This site poses a problem of mixed chemistry: a binder must cover aromatic and aliphatic side chains while satisfying the charges and loop backbone around them. The target is an F5/8 type C domain-containing protein from Vitrella brassicaformis, and the binder is a 114-residue nanobody.

Target sequence: MAGLKVMMVSSMDDRHLPQMMTDGNERTFWISTGMYPQEILLELPQGQGGAKPPRGIQISSTGIRVLQVEASTGPAPINFERLQDVELPNRSGGLQTETIALAGGSWRYLRLRVARGWSDFCSVHKLLLML

Starting nanobody: DVQLQESGGGLVQAGGSLRLSCAASGSTDDIILMGWWRQAPGKEREFVARILDSGTIRLADSVKGRFTISIDSAENTLALQMNRLKPEDTAVYYCFAFTRRDYWGQGTQVTVSS

In silico complex, binder last:
Amino acid sequence: MAGLKVMMVSSMDDRHLPQMMTDGNERTFWISTGMYPQEILLELPQGQGGAKPPRGIQISSTGIRVLQVEASTGPAPINFERLQDVELPNRSGGLQTETIALAGGSWRYLRLRVARGWSDFCSVHKLLLML
Amino acid sequence: DVQLQESGGGLVQAGGSLRLSCAASGSTDDIILMGWWRQAPGKEREFVARILDSGTIRLADSVKGRFTISIDSAENTLALQMNRLKPEDTAVYYCFAFTRRDYWGQGTQVTVSS
């Protein structure tokens, strides 16, 4: 099934792998193990030429305070454009859910940059492409 | 729910050592991460050290080489060995546990005299 592909993360733990952000299992998650900023690099599915671009991405996470969303048209993951800065509420470790609009661009890559957290770690449980 | 109880705080001379303990009880099988945070008078609570259920450890830069974190999973007891203490380490130390929500202990005072 075509969907978001996790290309790289800035840190990880052996029991909480990056692929768990997109595996469809809400009980699994990626958890950061390094200092902020934390980065998640994603590749969007490349649709057919006339295909409608995705509307956005839903993220379910814990511990994120400041999320910077960047995107690139490719073909390499360079020349990122800042799409949105989001401040997420402190839920004391509880789940945060946000929808990030992709602004209609023909993006190939997204970079989710957690600039600050409410804790020394954050976790991401779901990344869902909204078509 | 998880309950956390700290012990081991006290007054110590600069250069000395203390060992903090934190006993966890309740729904301890769901714990993903345990750690220590501290709050000095007039300052925000700051990260000290944590250990994941995988065994992965992170220490704050200010305590690396001086503090050691460990866990006895059979007894669900978290420990913080604090060596070469400095007056700057004076704070209330809080035990912390994460199970997809945060749990905090009541805190234990550590005072380091010059």
């Amino acid at each position: 099934m075509a969907g978001l592909k996790v290309m790289m993360v800035s840190s990880m733990d052996d029991r909480h792998l990056p692929q768990m952000m997109t595996d469809g299992n809400e009980r699994t998650f990626w958890i950061s193990t390094g200092m902020y900023p934390q980065e998640i690099l994603l590749e969007l599915p490349q649709g057919q030429g006339g295909a409608k671009p995705p509307r956005g991405i839903q993220i379910s996470s814990t511990g994120i305070r400041v999320l910077q969303v960047e995107a690139s048209t490719g073909p390499a993951p360079i020349n990122f454009e800042r799409l949105q800065d989001v401040e997420l509420p402190n839920r004391s470790g509880g789940l945060q859910t946000e929808t990030i609009a992709l602004a209609g661009g023909s993006w190939r890559y997204l970079r989710l940059r957690v600039a600050r957290g409410w804790s020394d770690f954050c976790s991401v449980h779901k990344l869902l492409l909204m078509l | 729910d998880v309950q956390l109880q700290e012990s081991g705080g006290g007054l110590v001379q600069a250069g000395g050592s203390l060992r903090l303990s934190c006993a966890a009880s309740g729904s301890t099988d769901d714990i993903i991460l345990m750690g220590w945070w501290r709050q000095a008078p007039g300052k925000e609570r700051e990260f000290v050290a944590r250990i994941l259920d995988s065994g992965t450890i992170r220490l704050a830069d200010s305590v690396k080489g001086r503090f050691t974190i460990s866990i006895d999973s059979a007894e669900n007891t978290l420990a913080l060995q604090m060596n070469r203490l400095k007056p700057e380490d004076t704070a209330v130390y809080y035990c912390f546990a994460f199970t997809r929500r945060d749990y905090w202990g009541q805190g234990t005072q550590v005072t380091v005299s010059s």

Numbering runs sequentially along each chain, without an antibody scheme. However plausible, all structures and binding effects here are computed, not measured. Each round mutates the incumbent, the best nanobody so far.

The first round is D53→Y in CDR2. The aspartate sits near the like charge of target D13 and hydrogen-bonds to target H16 and, through backbone, R15. Think of this mutation as a large predicted downgrade to binding. No reliable pose emerges, perhaps because a bulky ring cannot fit this polar spot.

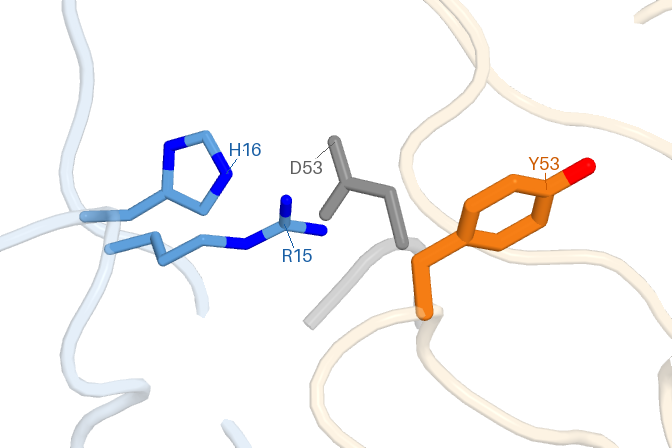
D53→Y beside target R15 and H16, with the old side chain gray, the new one orange and target residues blue. The close-ups each come from a single predicted structure, whose polar contacts are dashed; the description keeps to bonds found in a majority of the models.

In CDR3, R100→I replaces an arginine that lies against target R27 and hydrogen-bonds to its backbone. We'd expect this variant to bind more strongly than the incumbent, and it is carried forward. Isoleucine rests on target L95 and H125, so relief of charge repulsion and new nonpolar contact probably outweigh the lost bond.

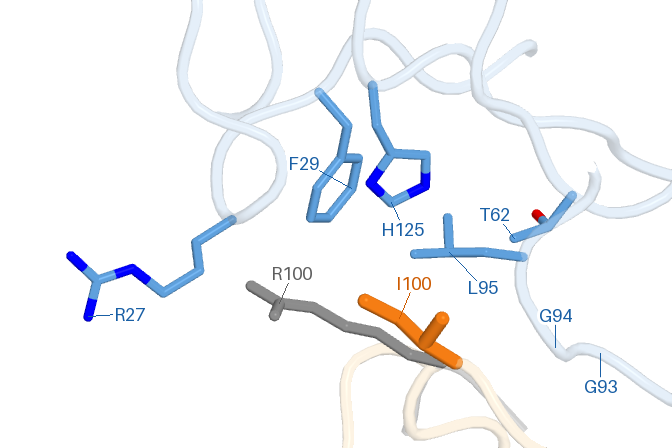
R100→I among target R27, F29, L95 and H125.

F98→W enlarges a CDR3 ring that contacts target T62, G93 and F121. Modeling suggests that the binder gains a great deal of affinity, and the mutation stays. Tryptophan keeps those contacts, reaches target F29 and hydrogen-bonds to the G93 backbone. Its broader ring and NH donor seem to suit a hydrophobic patch edged by backbone.

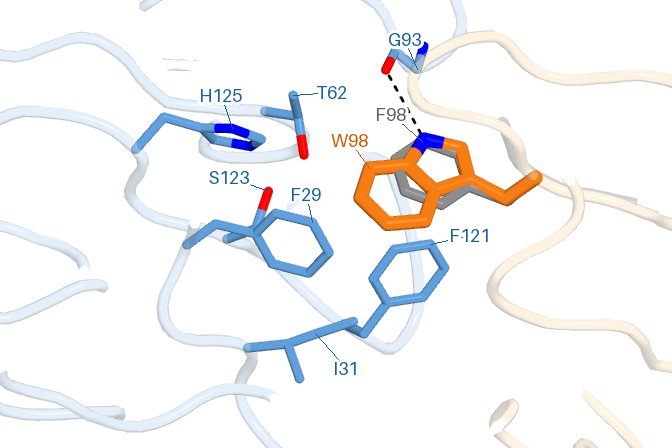
F98→W among target F29, T62, G93 and F121.

W98→S puts a small polar residue in place of that ring between target F29 and F121. The predicted effect on binding is strongly negative, so W98 remains. The variant has no convincing pose, presumably because serine cannot span the patch.

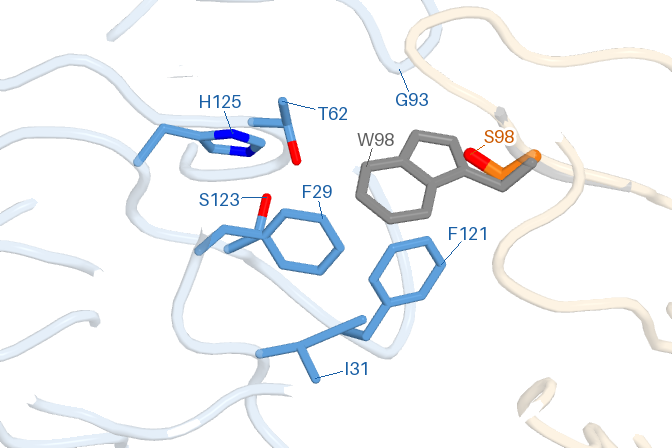
W98→S laid onto the earlier pose, with target F29, T62, G93 and F121.

In CDR1, I32→W changes a residue touching target F29. Here, computed binding is essentially unaffected, and the incumbent stands. Tryptophan adds target H16, and binder R50 bonds to the backbone of target S32, but the extra contacts bring no evident benefit.

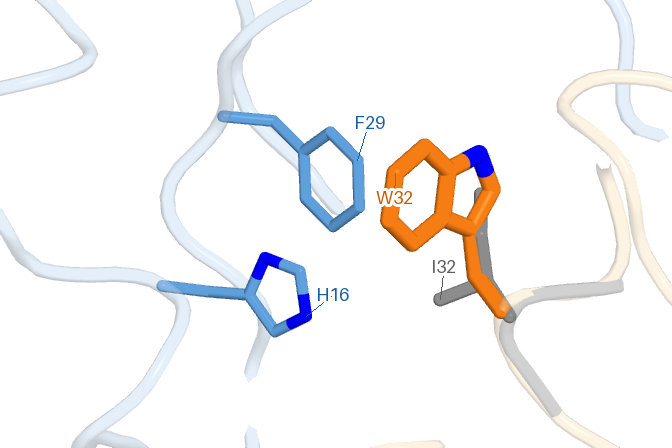
I32→W beside target H16 and F29.

I100→V shortens the side chain resting on target L95 and H125. Think of it as neutral for predicted binding; I100 stays. Valine keeps H125 but loses L95, which suggests the latter contact is dispensable.

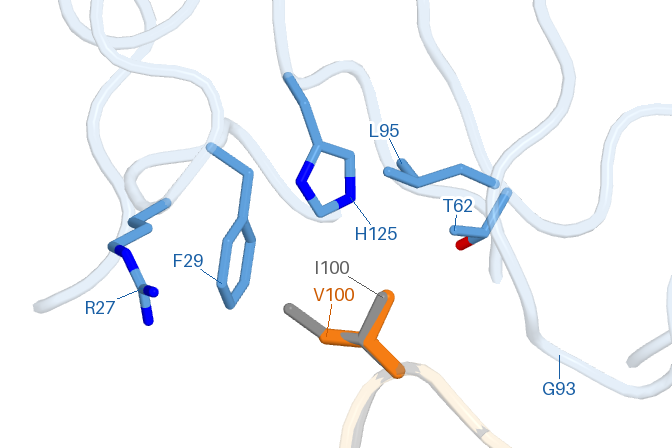
I100→V with target F29, L95 and H125.

T56→N alters a CDR2 residue hydrogen-bonded to target D13. We'd expect stronger binding than the incumbent's, and N56 is adopted. Asparagine only grazes target D13 and T33. Binder I32 gains target H16, while binder R50 loses its salt bridge to target D120 and binder R58 its contact with target M35. These shifts do not readily explain the gain.

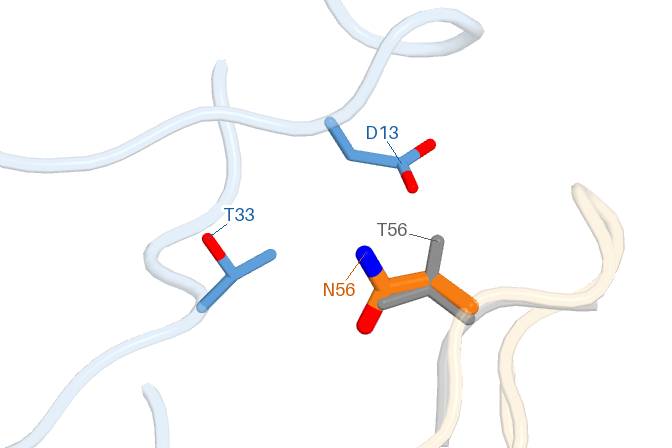
T56→N beside target D13 and T33.

Nearby, S54→L removes a serine that hydrogen-bonds to target D13 and leans on R15. Modeling suggests that the binder loses affinity, so serine stays. Leucine finds no lasting contact, and binder I32 and I100 leave target H16 and F29. New contacts from binder D53 to R15 and N56 to D13 apparently cannot compensate.

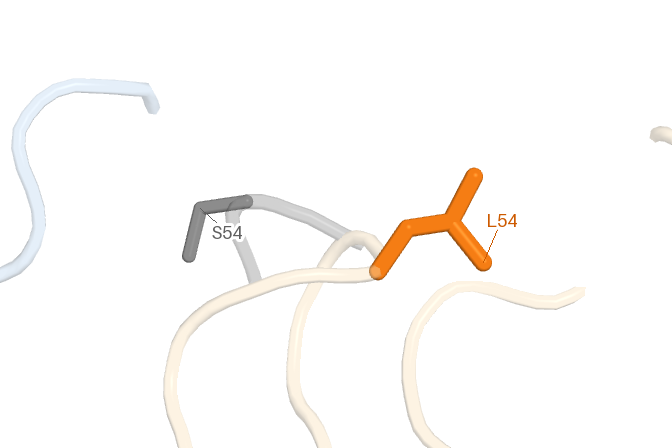
S54→L, with the old binder laid onto the new pose and no target residue close enough to draw.

L52→F enlarges a CDR2 side chain lying against target D13 and I31. The modeled effect on binding is strongly negative, and leucine is kept. The ring adds target T33 and binder R50 regains its salt bridge, but binder D53 loses its bond to target H16. The bulk may displace the loop's polar contacts.

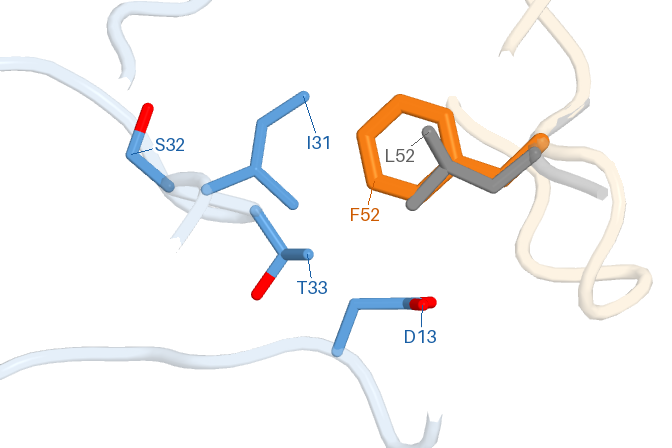
L52→F with target D13, I31, S32 and T33.

S54→F returns to the serine that engages target D13 and R15. With this mutation, predicted binding suffers, and the incumbent holds. Phenylalanine makes no stable contact, and its neighbors shift as they do with leucine, again pointing to a need for the small hydroxyl side chain.

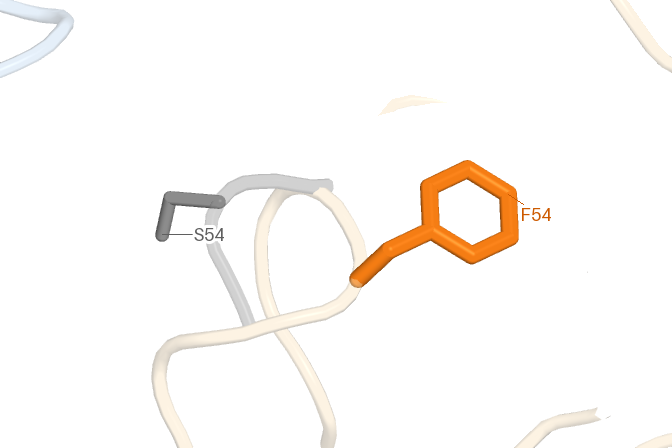
S54→F, with the old binder laid onto the new pose and no target residue within drawing range.

R50→P changes a CDR2 arginine that now only brushes target T33. Think of it as a major downgrade to predicted binding; R50 stays. No dependable pose is found. With so little direct contact to lose, the likelier cause is proline distorting the nanobody's backbone.

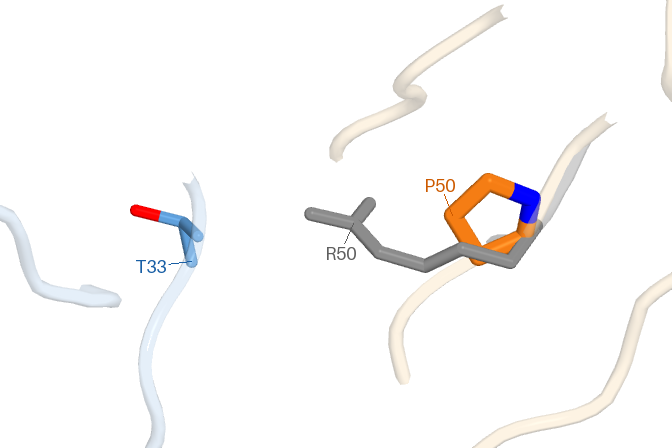
R50→P laid onto the earlier pose, beside target T33.

S54→P puts proline where serine meets target D13 and R15. We'd expect far weaker binding than the incumbent's, and the variant is dropped. Its pose is uncertain. Proline removes the hydroxyl and also constrains the loop, which may explain why it fares worse than leucine or phenylalanine.

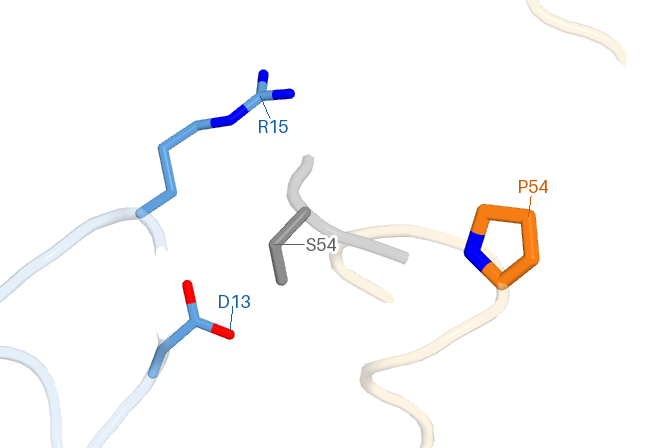
S54→P laid onto the earlier pose, with target D13 and R15.

R58→W replaces a CDR2 arginine salt-bridged to target D120. Modeling suggests a loss of affinity, so arginine remains. Tryptophan settles on target G34 and M35, binder R50 takes over the bridge, and binder I32 loses target H16. The new packing seems a poor exchange for the original charge pair.

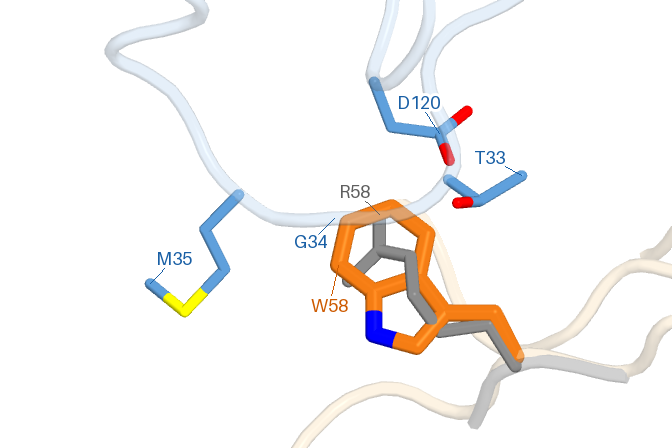
R58→W among target T33, G34, M35 and D120.

In CDR3, D102→H changes an aspartate that rests on target S92, pairs backbone to backbone with it, and hydrogen-bonds to the G93 backbone. The predicted effect on binding is sharply negative, and D102 stays. Histidine touches both residues but loses the G93 bond. Binder R58 gains a bond to the target D120 backbone, yet binder I32, F96 and W98 lose target H16, F121 and I31 respectively, suggesting a disturbance across the interface.

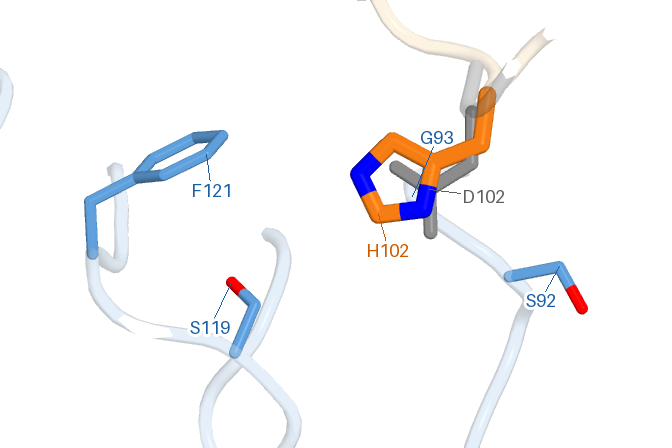
D102→H with target S92, G93, S119 and F121.

Next door, R101→H swaps a residue that just skims target S92, G93 and G94. On this change, computed binding is about the same, and the incumbent continues. Histidine's contact is equally light, so probably neither side chain contributes much.

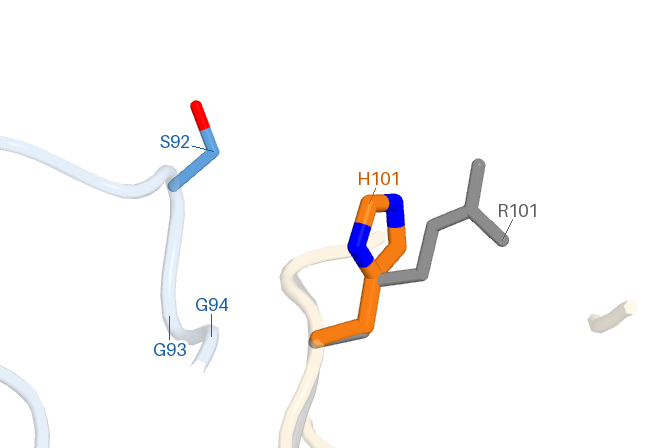
R101→H beside target S92, G93 and G94.

L52→V trims the leucine touching target D13 and I31. Think of it as a neutral mutation for expected binding; L52 remains. Valine keeps only D13. Binder W37 gains target D120, and binder D53 trades its backbone bond to target R15 for packing. This position appears to tolerate shrinking better than growth.

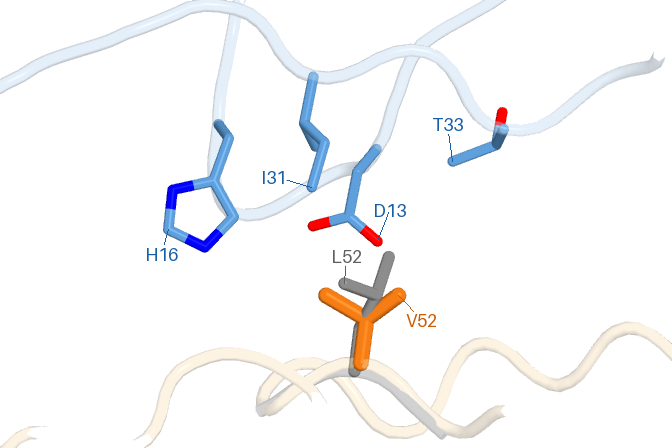
L52→V with target D13, H16, I31 and T33.

D102→G strips away the side chain beside target S92 and G93. We'd expect much weaker binding than the incumbent's, so aspartate is retained. Glycine scarcely reaches S92, the hydrogen bonds disappear, and binder W98 loses target I31. Added flexibility may loosen the backbone pairing.

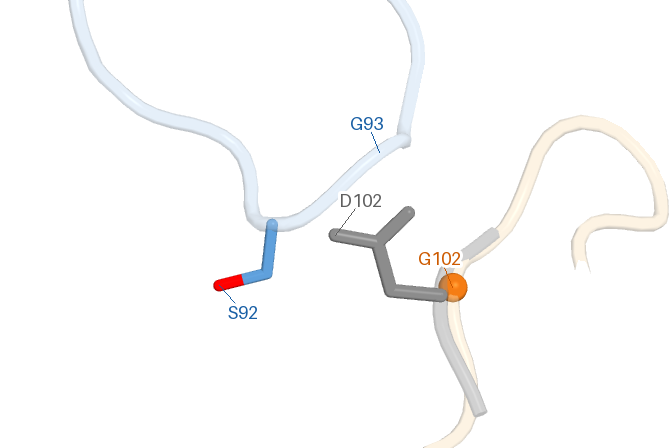
D102→G beside target S92 and G93.

D102→T offers a hydroxyl in place of the carboxylate at target S92 and G93. Predicted binding suffers, though less than with histidine or glycine, and the incumbent stands. Threonine keeps the backbone pairing and bonds to the backbone of S92 instead of G93, plausibly a partial substitute. Binder W37 and R50 gain target S119 and D120, while binder F96 loses target F121.

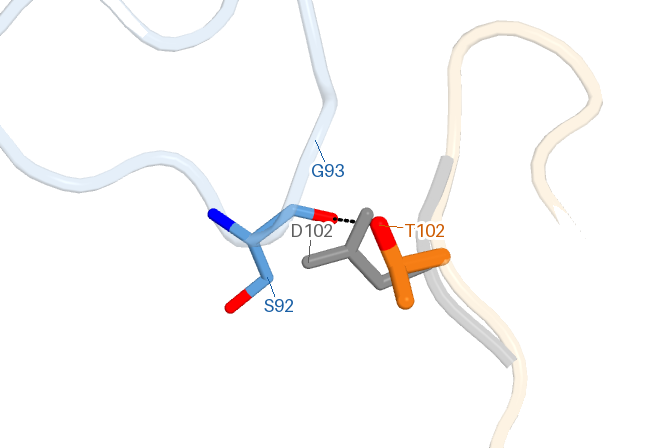
D102→T beside target S92 and G93.

The best design overall carries T56→N/F98→W/R100→I. Its interface is confidently modeled, and it is predicted to bind far better than the starting nanobody.

Final sequence: DVQLQESGGGLVQAGGSLRLSCAASGSTDDIILMGWWRQAPGKEREFVARILDSGNIRLADSVKGRFTISIDSAENTLALQMNRLKPEDTAVYYCFAWTIRDYWGQGTQVTVSS

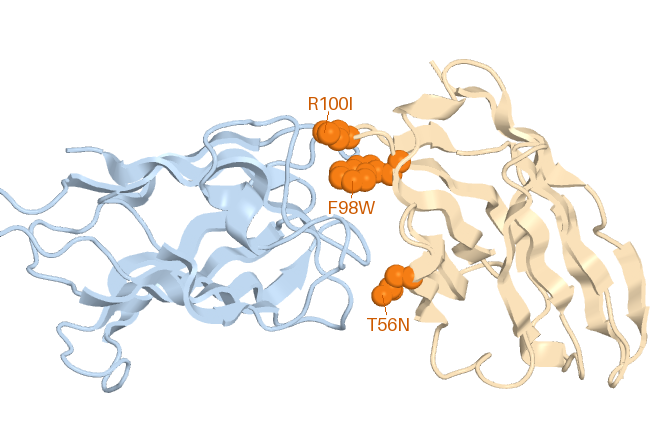
The final complex, with the target pale blue, the binder pale orange and side chains that differ from the start as orange spheres.

The predictions favor a binder with tryptophan at 98, covering target F29, I31, T62 and F121 and bonding to the G93 backbone, with binder I32, L33 and F96 packing on the same aromatic residues. Position 100 does better with isoleucine or valine than with a positive charge near target R27. The favored polar anchors are binder D102 on target S92 and G93, binder D53 and S54 on the target's D13, R15 and H16 loop, and binder R58 on target D120. Asparagine is preferred to threonine at 56 for unclear reasons, and 52 suits leucine or valine.

The same predictions argue against aromatic residues at binder positions 52 to 54 or 58, leucine at 54, proline at 50 or 54, serine at 98, and every replacement tried at 102. Added contact is a poor guide by itself, especially where it costs an anchoring hydrogen bond.